# Nanobody mutations against an Asgard Sm domain-containing protein

The target is an Sm domain-containing protein from the Asgard group, possibly a single domain of it: MPIKALEQQLNDIVSIKLKDQRIFRGRLTRCDMYMNLTLVDAEELEEENTKAKYGQVLIRGNNILWIQIPE

The starting nanobody, numbered sequentially along its chain, is: QVQLVETGGGLVQAGGSLRLSCAASGRTSGLYLMAWFRQAPGTEREFVALISIRGATYYADSVKGRFVISRDNDKNMAYLQMNSLKSEDTAIYYCGASHRLRIGKELTPEGYSYWGQGTQVTVSS

In silico complex, binder last:
């Protein structure tokens, strides 16, 4: 199950693109079996620049297009 | 950006074994998923197996228990050990890879950004 691959990234910084095209980057602190995610120290990105900062972002799994580990 | 090269294909009798290798080069840091797909003449490319950067695996039902996928991140290699081969396993085998986990597309070719040229596996009865 690809969900198990994501659980291996707990406490890592990840970038997540949503179906509405927003991109968030932050430290992944929670991932449930439905791919609902919690990011801390999260930033919303626009064209690689920080558009907004959030302390914590909750992302519904059904809104996720892709997840990437930043280089 | 990432180049993939498959090796290890060939002709083998039913019941036999083969080991495929996929060498990745270029921008390989953070190559989250590596996978094997196969395509027989007149069919679409079908999923065989995938492996994540930290070793989580998933297999198509048709190969489960017979094939083993592995990867060596230090060497940027993925492998497919194919055992108990059947004539139905005859196909061109392709290595795919992606820096991104594309939700809901991991078992389809659209989940992968980079592809090798393929290596032919032929299982004779």
């Amino acid at each position: 199950m690809p969900i198990k691959a994501l659980e291996q990234q707990l406490n890592d910084i990840v970038s997540i693109k949503l179906k509405d095209q927003r991109i968030f980057r932050g430290r992944l602190t929670r991932c449930d079996m439905y791919m609902n995610l919690t990011l801390v120290d999260a930033e919303e990105l626009e064209e690689e620049n920080t558009k907004a900062k959030y302390g914590q972002v909750l992302i519904r799994g059904n809104n996720i297009l892709w997840i990437q580990i930043p280089e | 950006q990432v180049q993939l090269v498959e090796t290890g294909g060939g002709l083998v009798q039913a019941g036999g074994s083969l080991r495929l290798s996929c060498a990745a080069s270029g921008r390989t840091s953070g190559l989250y998923l590596m996978a094997w797909f196969r395509q027989a003449p007149g069919t679409e490319r079908e999923f065989v197996a995938l492996i994540s950067i930290r070793g989580a695996t998933y297999y198509a039902d048709s190969v489960k228990g017979r094939f083993v996928i592995s990867r060596d991140n230090d060497k940027n290699m993925a492998y497919l050990q194919m055992n108990s081969l059947k004539s139905e396993d005859t196909a061109i085998y392709y290595c795919g890879a992606s820096h991104r986990l594309r939700i809901g597309k991991e078992l389809t070719p659209e989940g992968y950004s980079y592809w090798g040229q393929g290596t032919q596996v032929t299982v004779s009865s």

All structures and effects on binding described here are plausible estimates from structure prediction, and none has been measured.

## Round 1: R27P/R100H

The starting design, the current lead by default, receives R27P/R100H. Its Arg27, in CDR1, only grazes target Glu71, while Arg100, in CDR3, lies against target Trp66 and Gln68 and hydrogen-bonds to the latter.

The double mutant ranks far lower and is discarded. The prediction cannot place it reliably on the target. Proline may distort CDR1, or histidine may lack the reach of arginine, but the two effects cannot be separated.

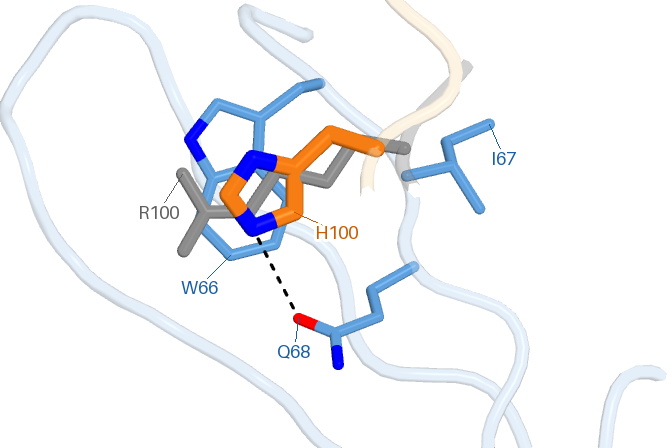
R100H is shown near Trp66, Ile67 and Gln68, with the old side chain in gray, the new one in orange and target residues in blue. In every panel, a dashed line is a polar contact in that particular model; the text counts only contacts that most of the models share.

## Round 2: T57M

T57M alters a CDR2 threonine that has no consistent contact with the target.

The variant ranks about level with the current lead, which stays. Met57 finds no steady partner either, so its longer hydrophobic side chain presumably has nothing to cover.

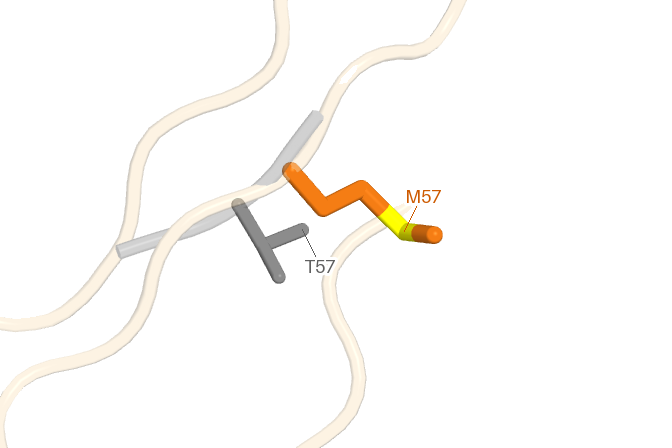
T57M is shown with no target residue near enough to be drawn.

## Round 3: R100K

R100K keeps the positive charge of Arg100, which rests on target Trp66 and hydrogen-bonds to Gln68.

The prediction finds little to choose between the two, and arginine stays. Lys100 still lies along Trp66 and Gln68 but lacks the hydrogen bond, while binder Tyr58 picks up target Met1. A long, positively charged side chain appears to matter more than that particular bond.

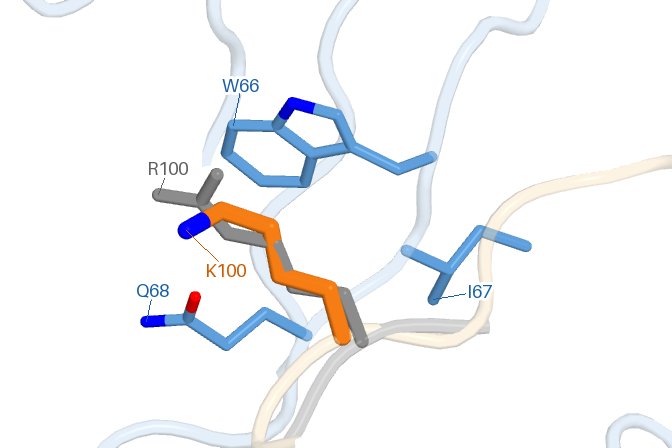
R100K is shown beside target Trp66, Ile67 and Gln68.

## Round 4: L101G

L101G removes the side chain of CDR3 Leu101, whose backbone hydrogen-bonds to the backbone of Ile67 in a target strand.

This design comes out far behind in the prediction and is dropped. No dependable binding geometry emerges. Glycine can form the same backbone bond in principle, so the likely cost is a more flexible loop and the loss of hydrophobic bulk beside the strand.

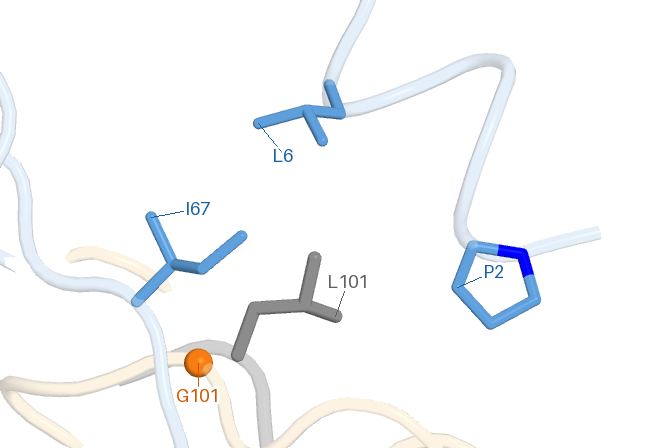
L101G is shown with target Pro2, Leu6 and Ile67.

## Round 5: E106T

E106T replaces an acidic CDR3 residue that rests against target Pro2.

The ranking is essentially unchanged, and the mutation is not kept. Thr106 only brushes Pro2, and binder Tyr58 again reaches Met1. With no salt bridge to lose, the glutamate seems to contribute little.

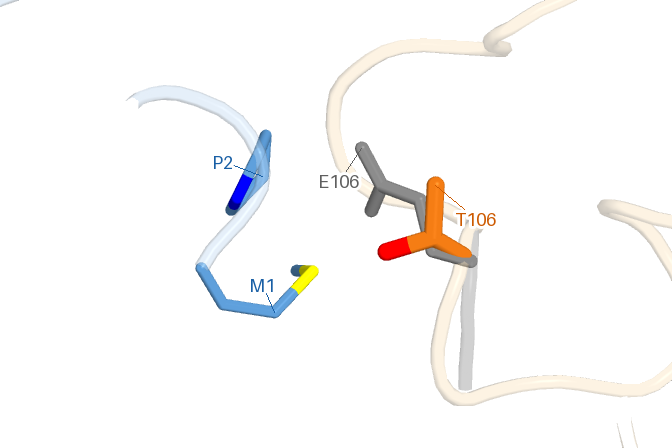
E106T is shown near target Met1 and Pro2.

## Round 6: I103F

I103F puts an aromatic ring in CDR3, where Ile103 nestles against target Met35 and Ile64 and forms a backbone hydrogen bond with the Leu65 backbone.

The mutant is expected to be a weaker binder, so isoleucine stays. Phe103 preserves these interactions and adds Ile67, while binder Tyr58 meets Met1. The contacts do not explain the decline, though the ring may fit this hydrophobic patch less comfortably than a compact, branched side chain.

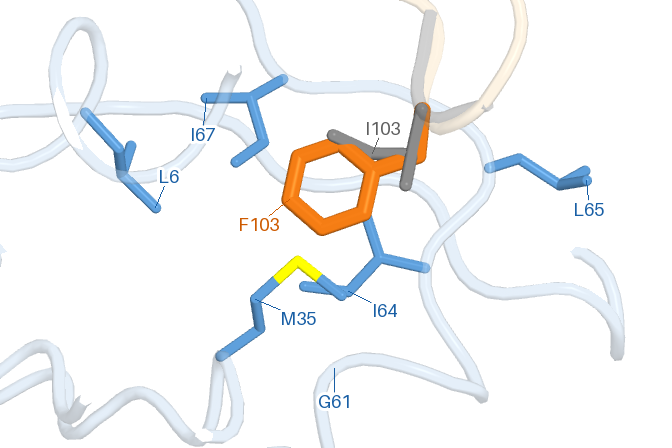
I103F is shown among target Leu6, Met35, Gly61, Ile64, Leu65 and Ile67.

## Round 7: R54Y/R100V

R54Y/R100V replaces two binder arginines. Arg54, in CDR2, forms a salt bridge with target Asp12 and lies against Gln8, with hydrogen bonds involving the backbone of each residue. Arg100 covers target Trp66 and Gln68.

The pair ranks far below the current lead and is set aside. Its position on the target is too uncertain for contacts to be assigned. Tyrosine cannot form the salt bridge and valine is much shorter than arginine, but this round alone cannot divide the blame.

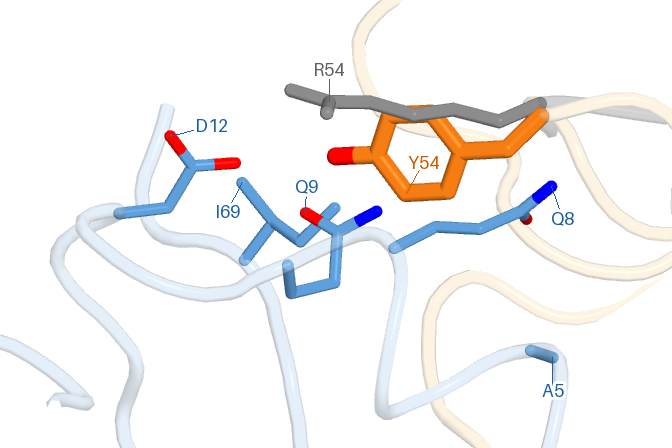
R54Y is shown near target Ala5, Gln8, Gln9, Asp12 and Ile69, with the variant laid onto the earlier design's pose.

## Round 8: R54L

R54L is a single hydrophobic substitution for the arginine that engages target Gln8 and Asp12.

The variant comes out behind in the prediction and is not retained. It too lacks a trustworthy pose. Leucine offers neither a charge for Asp12 nor side-chain hydrogen bonding, which probably leaves CDR2 poorly anchored.

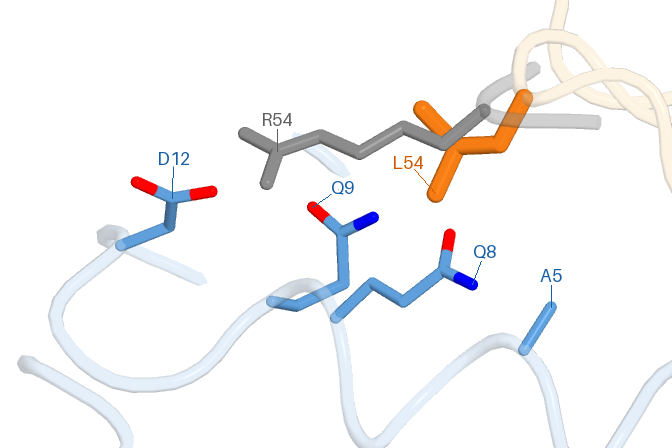
R54L is shown with target Ala5, Gln8, Gln9 and Asp12.

## Round 9: R100V

R100V is now tested alone, replacing the arginine that lies across target Trp66 and Gln68.

A much weaker binder is expected, and the current lead stands. The complex is again unresolved, so this mutation would suffice to explain the large drop in round 7. Since lysine is tolerated, valine probably lacks the length, the charge or both that suit the tryptophan ring and neighbouring glutamine.

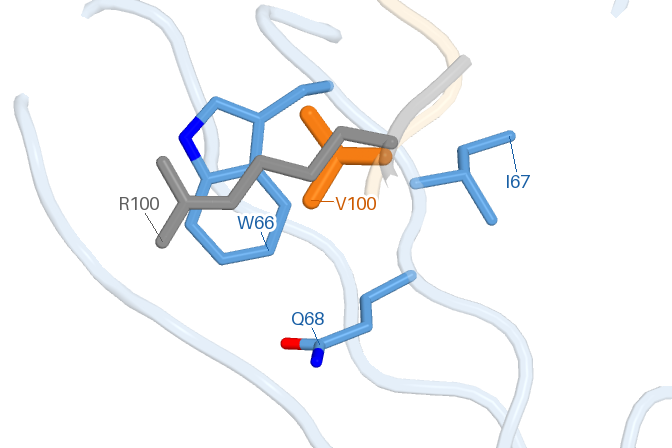
R100V is shown beside target Trp66, Ile67 and Gln68.

## Round 10: S29G/A56Y

S29G/A56Y changes CDR1 Ser29, which has no lasting target contact, and CDR2 Ala56, which touches Ala5 in the target helix.

The combination ranks higher and becomes the current lead. Gly29 makes only glancing contact with Glu71, whereas Tyr56 spreads over Lys4 as well as Ala5. Broader coverage of the helix is a plausible reason, but neither mutation is tested alone, and glycine may also help by relaxing CDR1.

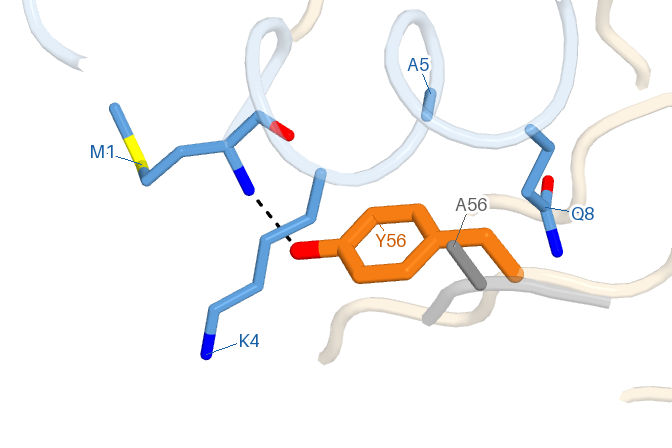
A56Y is shown with target Met1, Lys4, Ala5 and Gln8.

## Round 11: Y32F

Y32F removes the hydroxyl from CDR1 Tyr32, which hydrogen-bonds to the backbone of target Ala5 and sits against Gln9 and Ile69.

The mutant comes out ahead in the prediction and is carried forward. Phe32 gives up the hydrogen bond, retains Gln9 and Ile69 and gains Ile67, while binder Arg54 now also touches Gln9. A wholly nonpolar ring probably settles better between the helix and these isoleucines.

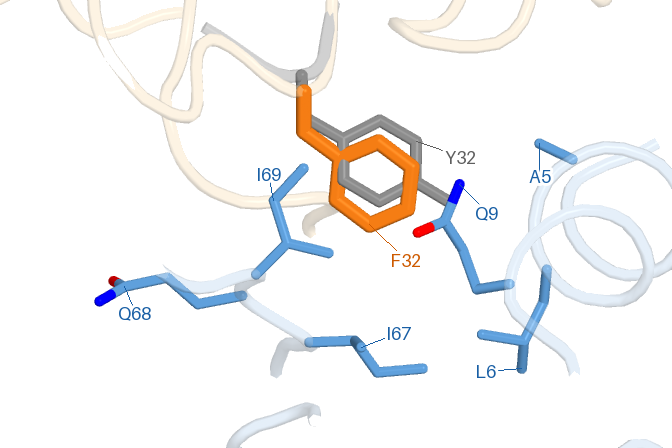
Y32F is shown among target Ala5, Leu6, Gln9, Ile67, Gln68 and Ile69.

## Round 12: E106D

E106D shortens the binder's Glu106, which in the current lead touches both target Met1 and Pro2.

Predicted binding hardly shifts, and glutamate remains. Asp106 keeps Met1 but loses Pro2. Together with the threonine result, this suggests that the Pro2 contact from this position is dispensable.

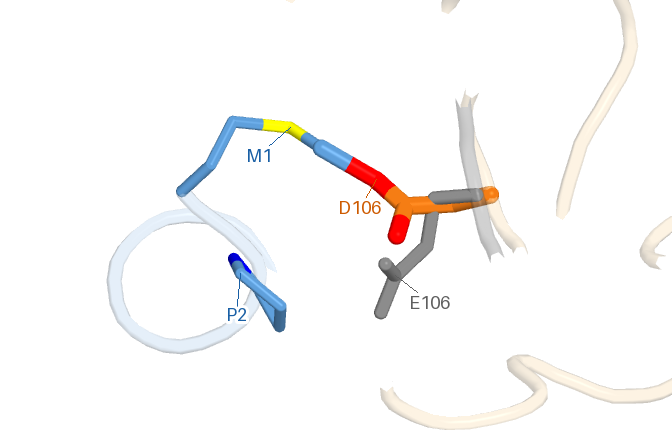
E106D is shown near target Met1 and Pro2.

## Round 13: R100K

R100K is tried on the current lead, where Arg100 still contacts target Trp66 and hydrogen-bonds to Gln68.

The two designs rank about equally, so the mutation is not adopted. Lysine retains contact with both residues without the hydrogen bond, and binder Arg54 slips away from Gln9. The tolerance for a long basic side chain thus holds in both backgrounds.

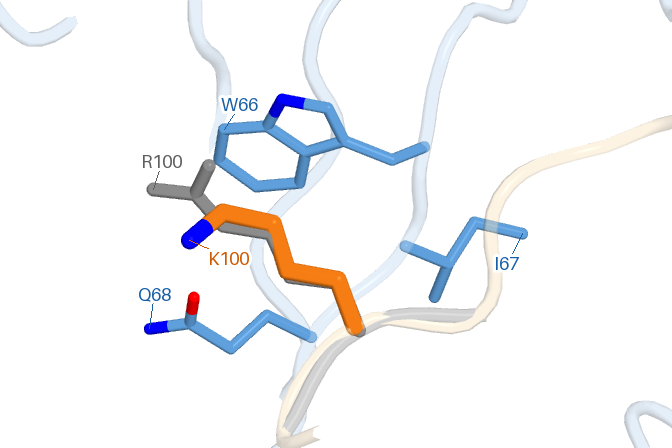
R100K is shown with target Trp66, Ile67 and Gln68.

## Round 14: R27L/L101F

In R27L/L101F, the first mutation replaces Arg27, which now forms a salt bridge with target Glu71. The second enlarges Leu101, which touches target Pro2 and pairs with the Ile67 backbone.

This variant ranks lower and is abandoned. Leu27 has no stable contact, while Phe101 keeps the leucine's interactions and adds Leu6. Binder Phe32 also reaches Leu6, and Tyr56 and Tyr58 reach Pro2, but Arg54 loses its backbone hydrogen bond to Gln8. The lost polar interactions may outweigh the added packing, although neither mutation can be singled out.

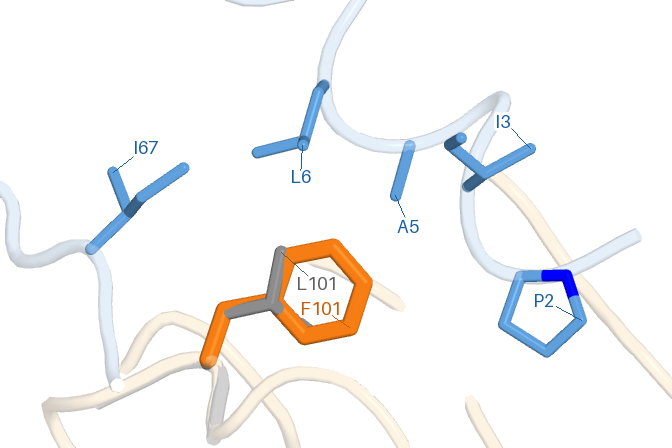
L101F is shown among target Pro2, Ile3, Ala5, Leu6 and Ile67.

## Round 15: R54N

R54N places a short, neutral polar residue where Arg54 contacts target Gln8 and Gln9, hydrogen-bonds with Gln8 and pairs with Asp12.

The expectation is a weaker binder, and arginine is retained. Asn54 merely leans on Gln8, without the hydrogen bonds or salt bridge. Binder Phe32 also loses Ile67, and Tyr56 loses a backbone hydrogen bond to Gln8. As with leucine, the absence of a long, charged link to Asp12 probably loosens the surrounding interface.

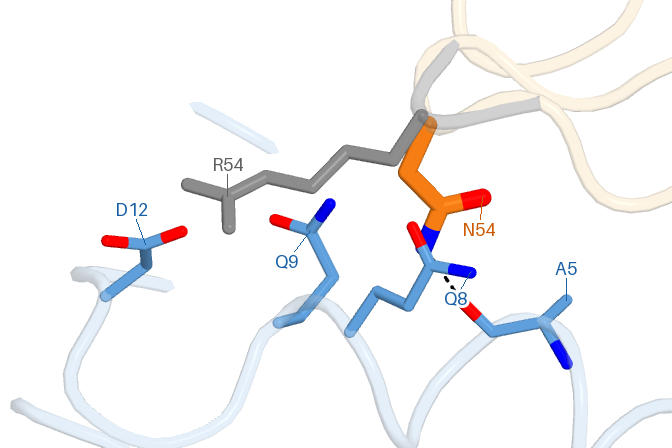
R54N is shown with target Ala5, Gln8, Gln9 and Asp12.

## Round 16: S52Y

S52Y introduces a large aromatic residue in CDR2, where Ser52 hydrogen-bonds to target Gln8.

The mutant is expected to be a stronger binder and takes over as the current lead. Tyr52 rests on Ala5 and forgoes the hydrogen bond, while binder Tyr56 loses Met1 and Glu106 loses Pro2. The contacts alone do not account for the gain, but the ring may usefully fill space beside the small alanine.

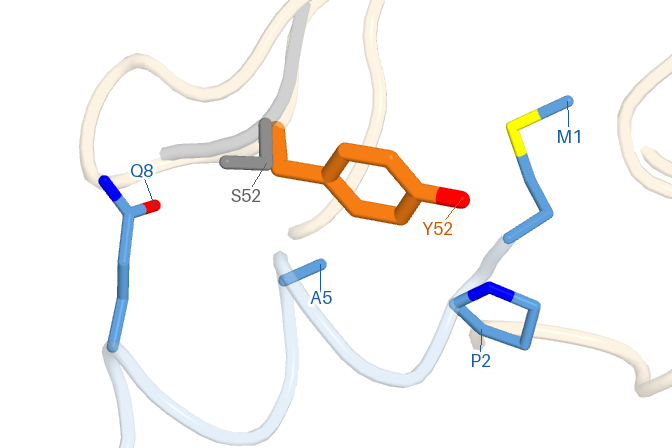
S52Y is shown with target Met1, Pro2, Ala5 and Gln8.

## Round 17: Y52E

Y52E exchanges the ring lying on target Ala5 for an acidic side chain.

The design falls far behind in the prediction, and tyrosine stays. Glu52 still touches Ala5. Binder Tyr56 gains Pro2 and a hydrogen bond to the Met1 backbone, and Glu106 regains Pro2, but Arg54 loses its backbone hydrogen bond to Gln8. A carboxylate against this nonpolar spot is probably costly to desolvate and may disturb the neighbouring anchor.

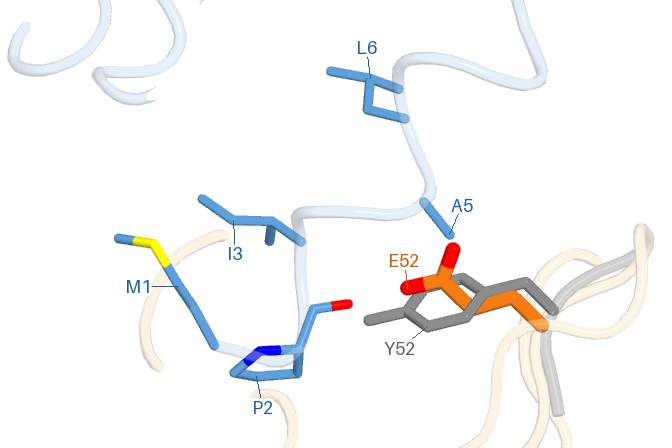
Y52E is shown among target Met1, Pro2, Ile3, Ala5 and Leu6.

## The final design and the target's preferences

The best design is the lead from round 16, carrying S29G/Y32F/S52Y/A56Y. It ranks far higher than the starting nanobody and has a confidently predicted interface.

Its sequence is: QVQLVETGGGLVQAGGSLRLSCAASGRTGGLFLMAWFRQAPGTEREFVALIYIRGYTYYADSVKGRFVISRDNDKNMAYLQMNSLKSEDTAIYYCGASHRLRIGKELTPEGYSYWGQGTQVTVSS

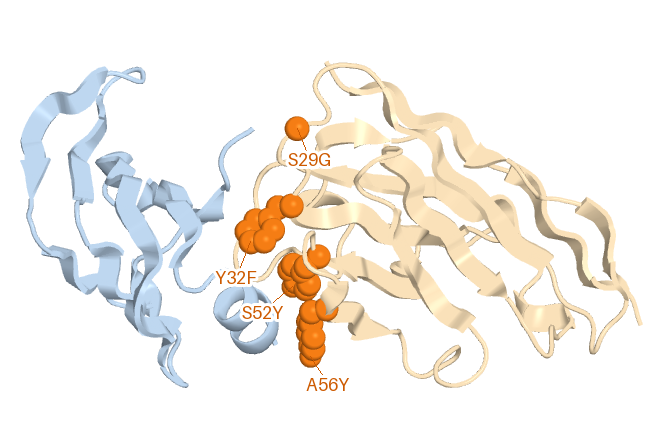
The whole final complex is shown with the target in pale blue, the binder in pale orange and the side chains that differ from the start as orange spheres.

Along the target's strand, the predictions favor a CDR3 that pairs its backbone with Leu65 and Ile67. Binder position 100 needs a long basic side chain, arginine or lysine, across Trp66 and Gln68. Leucine suits position 101, and isoleucine suits position 103 against Met35 and Ile64. Valine at 100, glycine at 101 and phenylalanine at 103 are best avoided.

Around the target's helix, the predictions favor Arg54 reaching past Gln8 to Asp12, a role that neither leucine nor asparagine fills. They also favor aromatic rings: Phe32 against Gln9, Ile67 and Ile69, Tyr52 on Ala5, and probably Tyr56 over Lys4 and Ala5, although it is tested only with Gly29. Glutamate at 52 is strongly disfavored.

At the edges, the Arg27 salt bridge to target Glu71 may be worth keeping, while binder positions 57 and 106 tolerate the substitutions tried. Additional contacts with target Met1 and Pro2 do not reliably help. The predictions favor well-fitted rings around the helix, with the basic anchors and the backbone pairing left intact.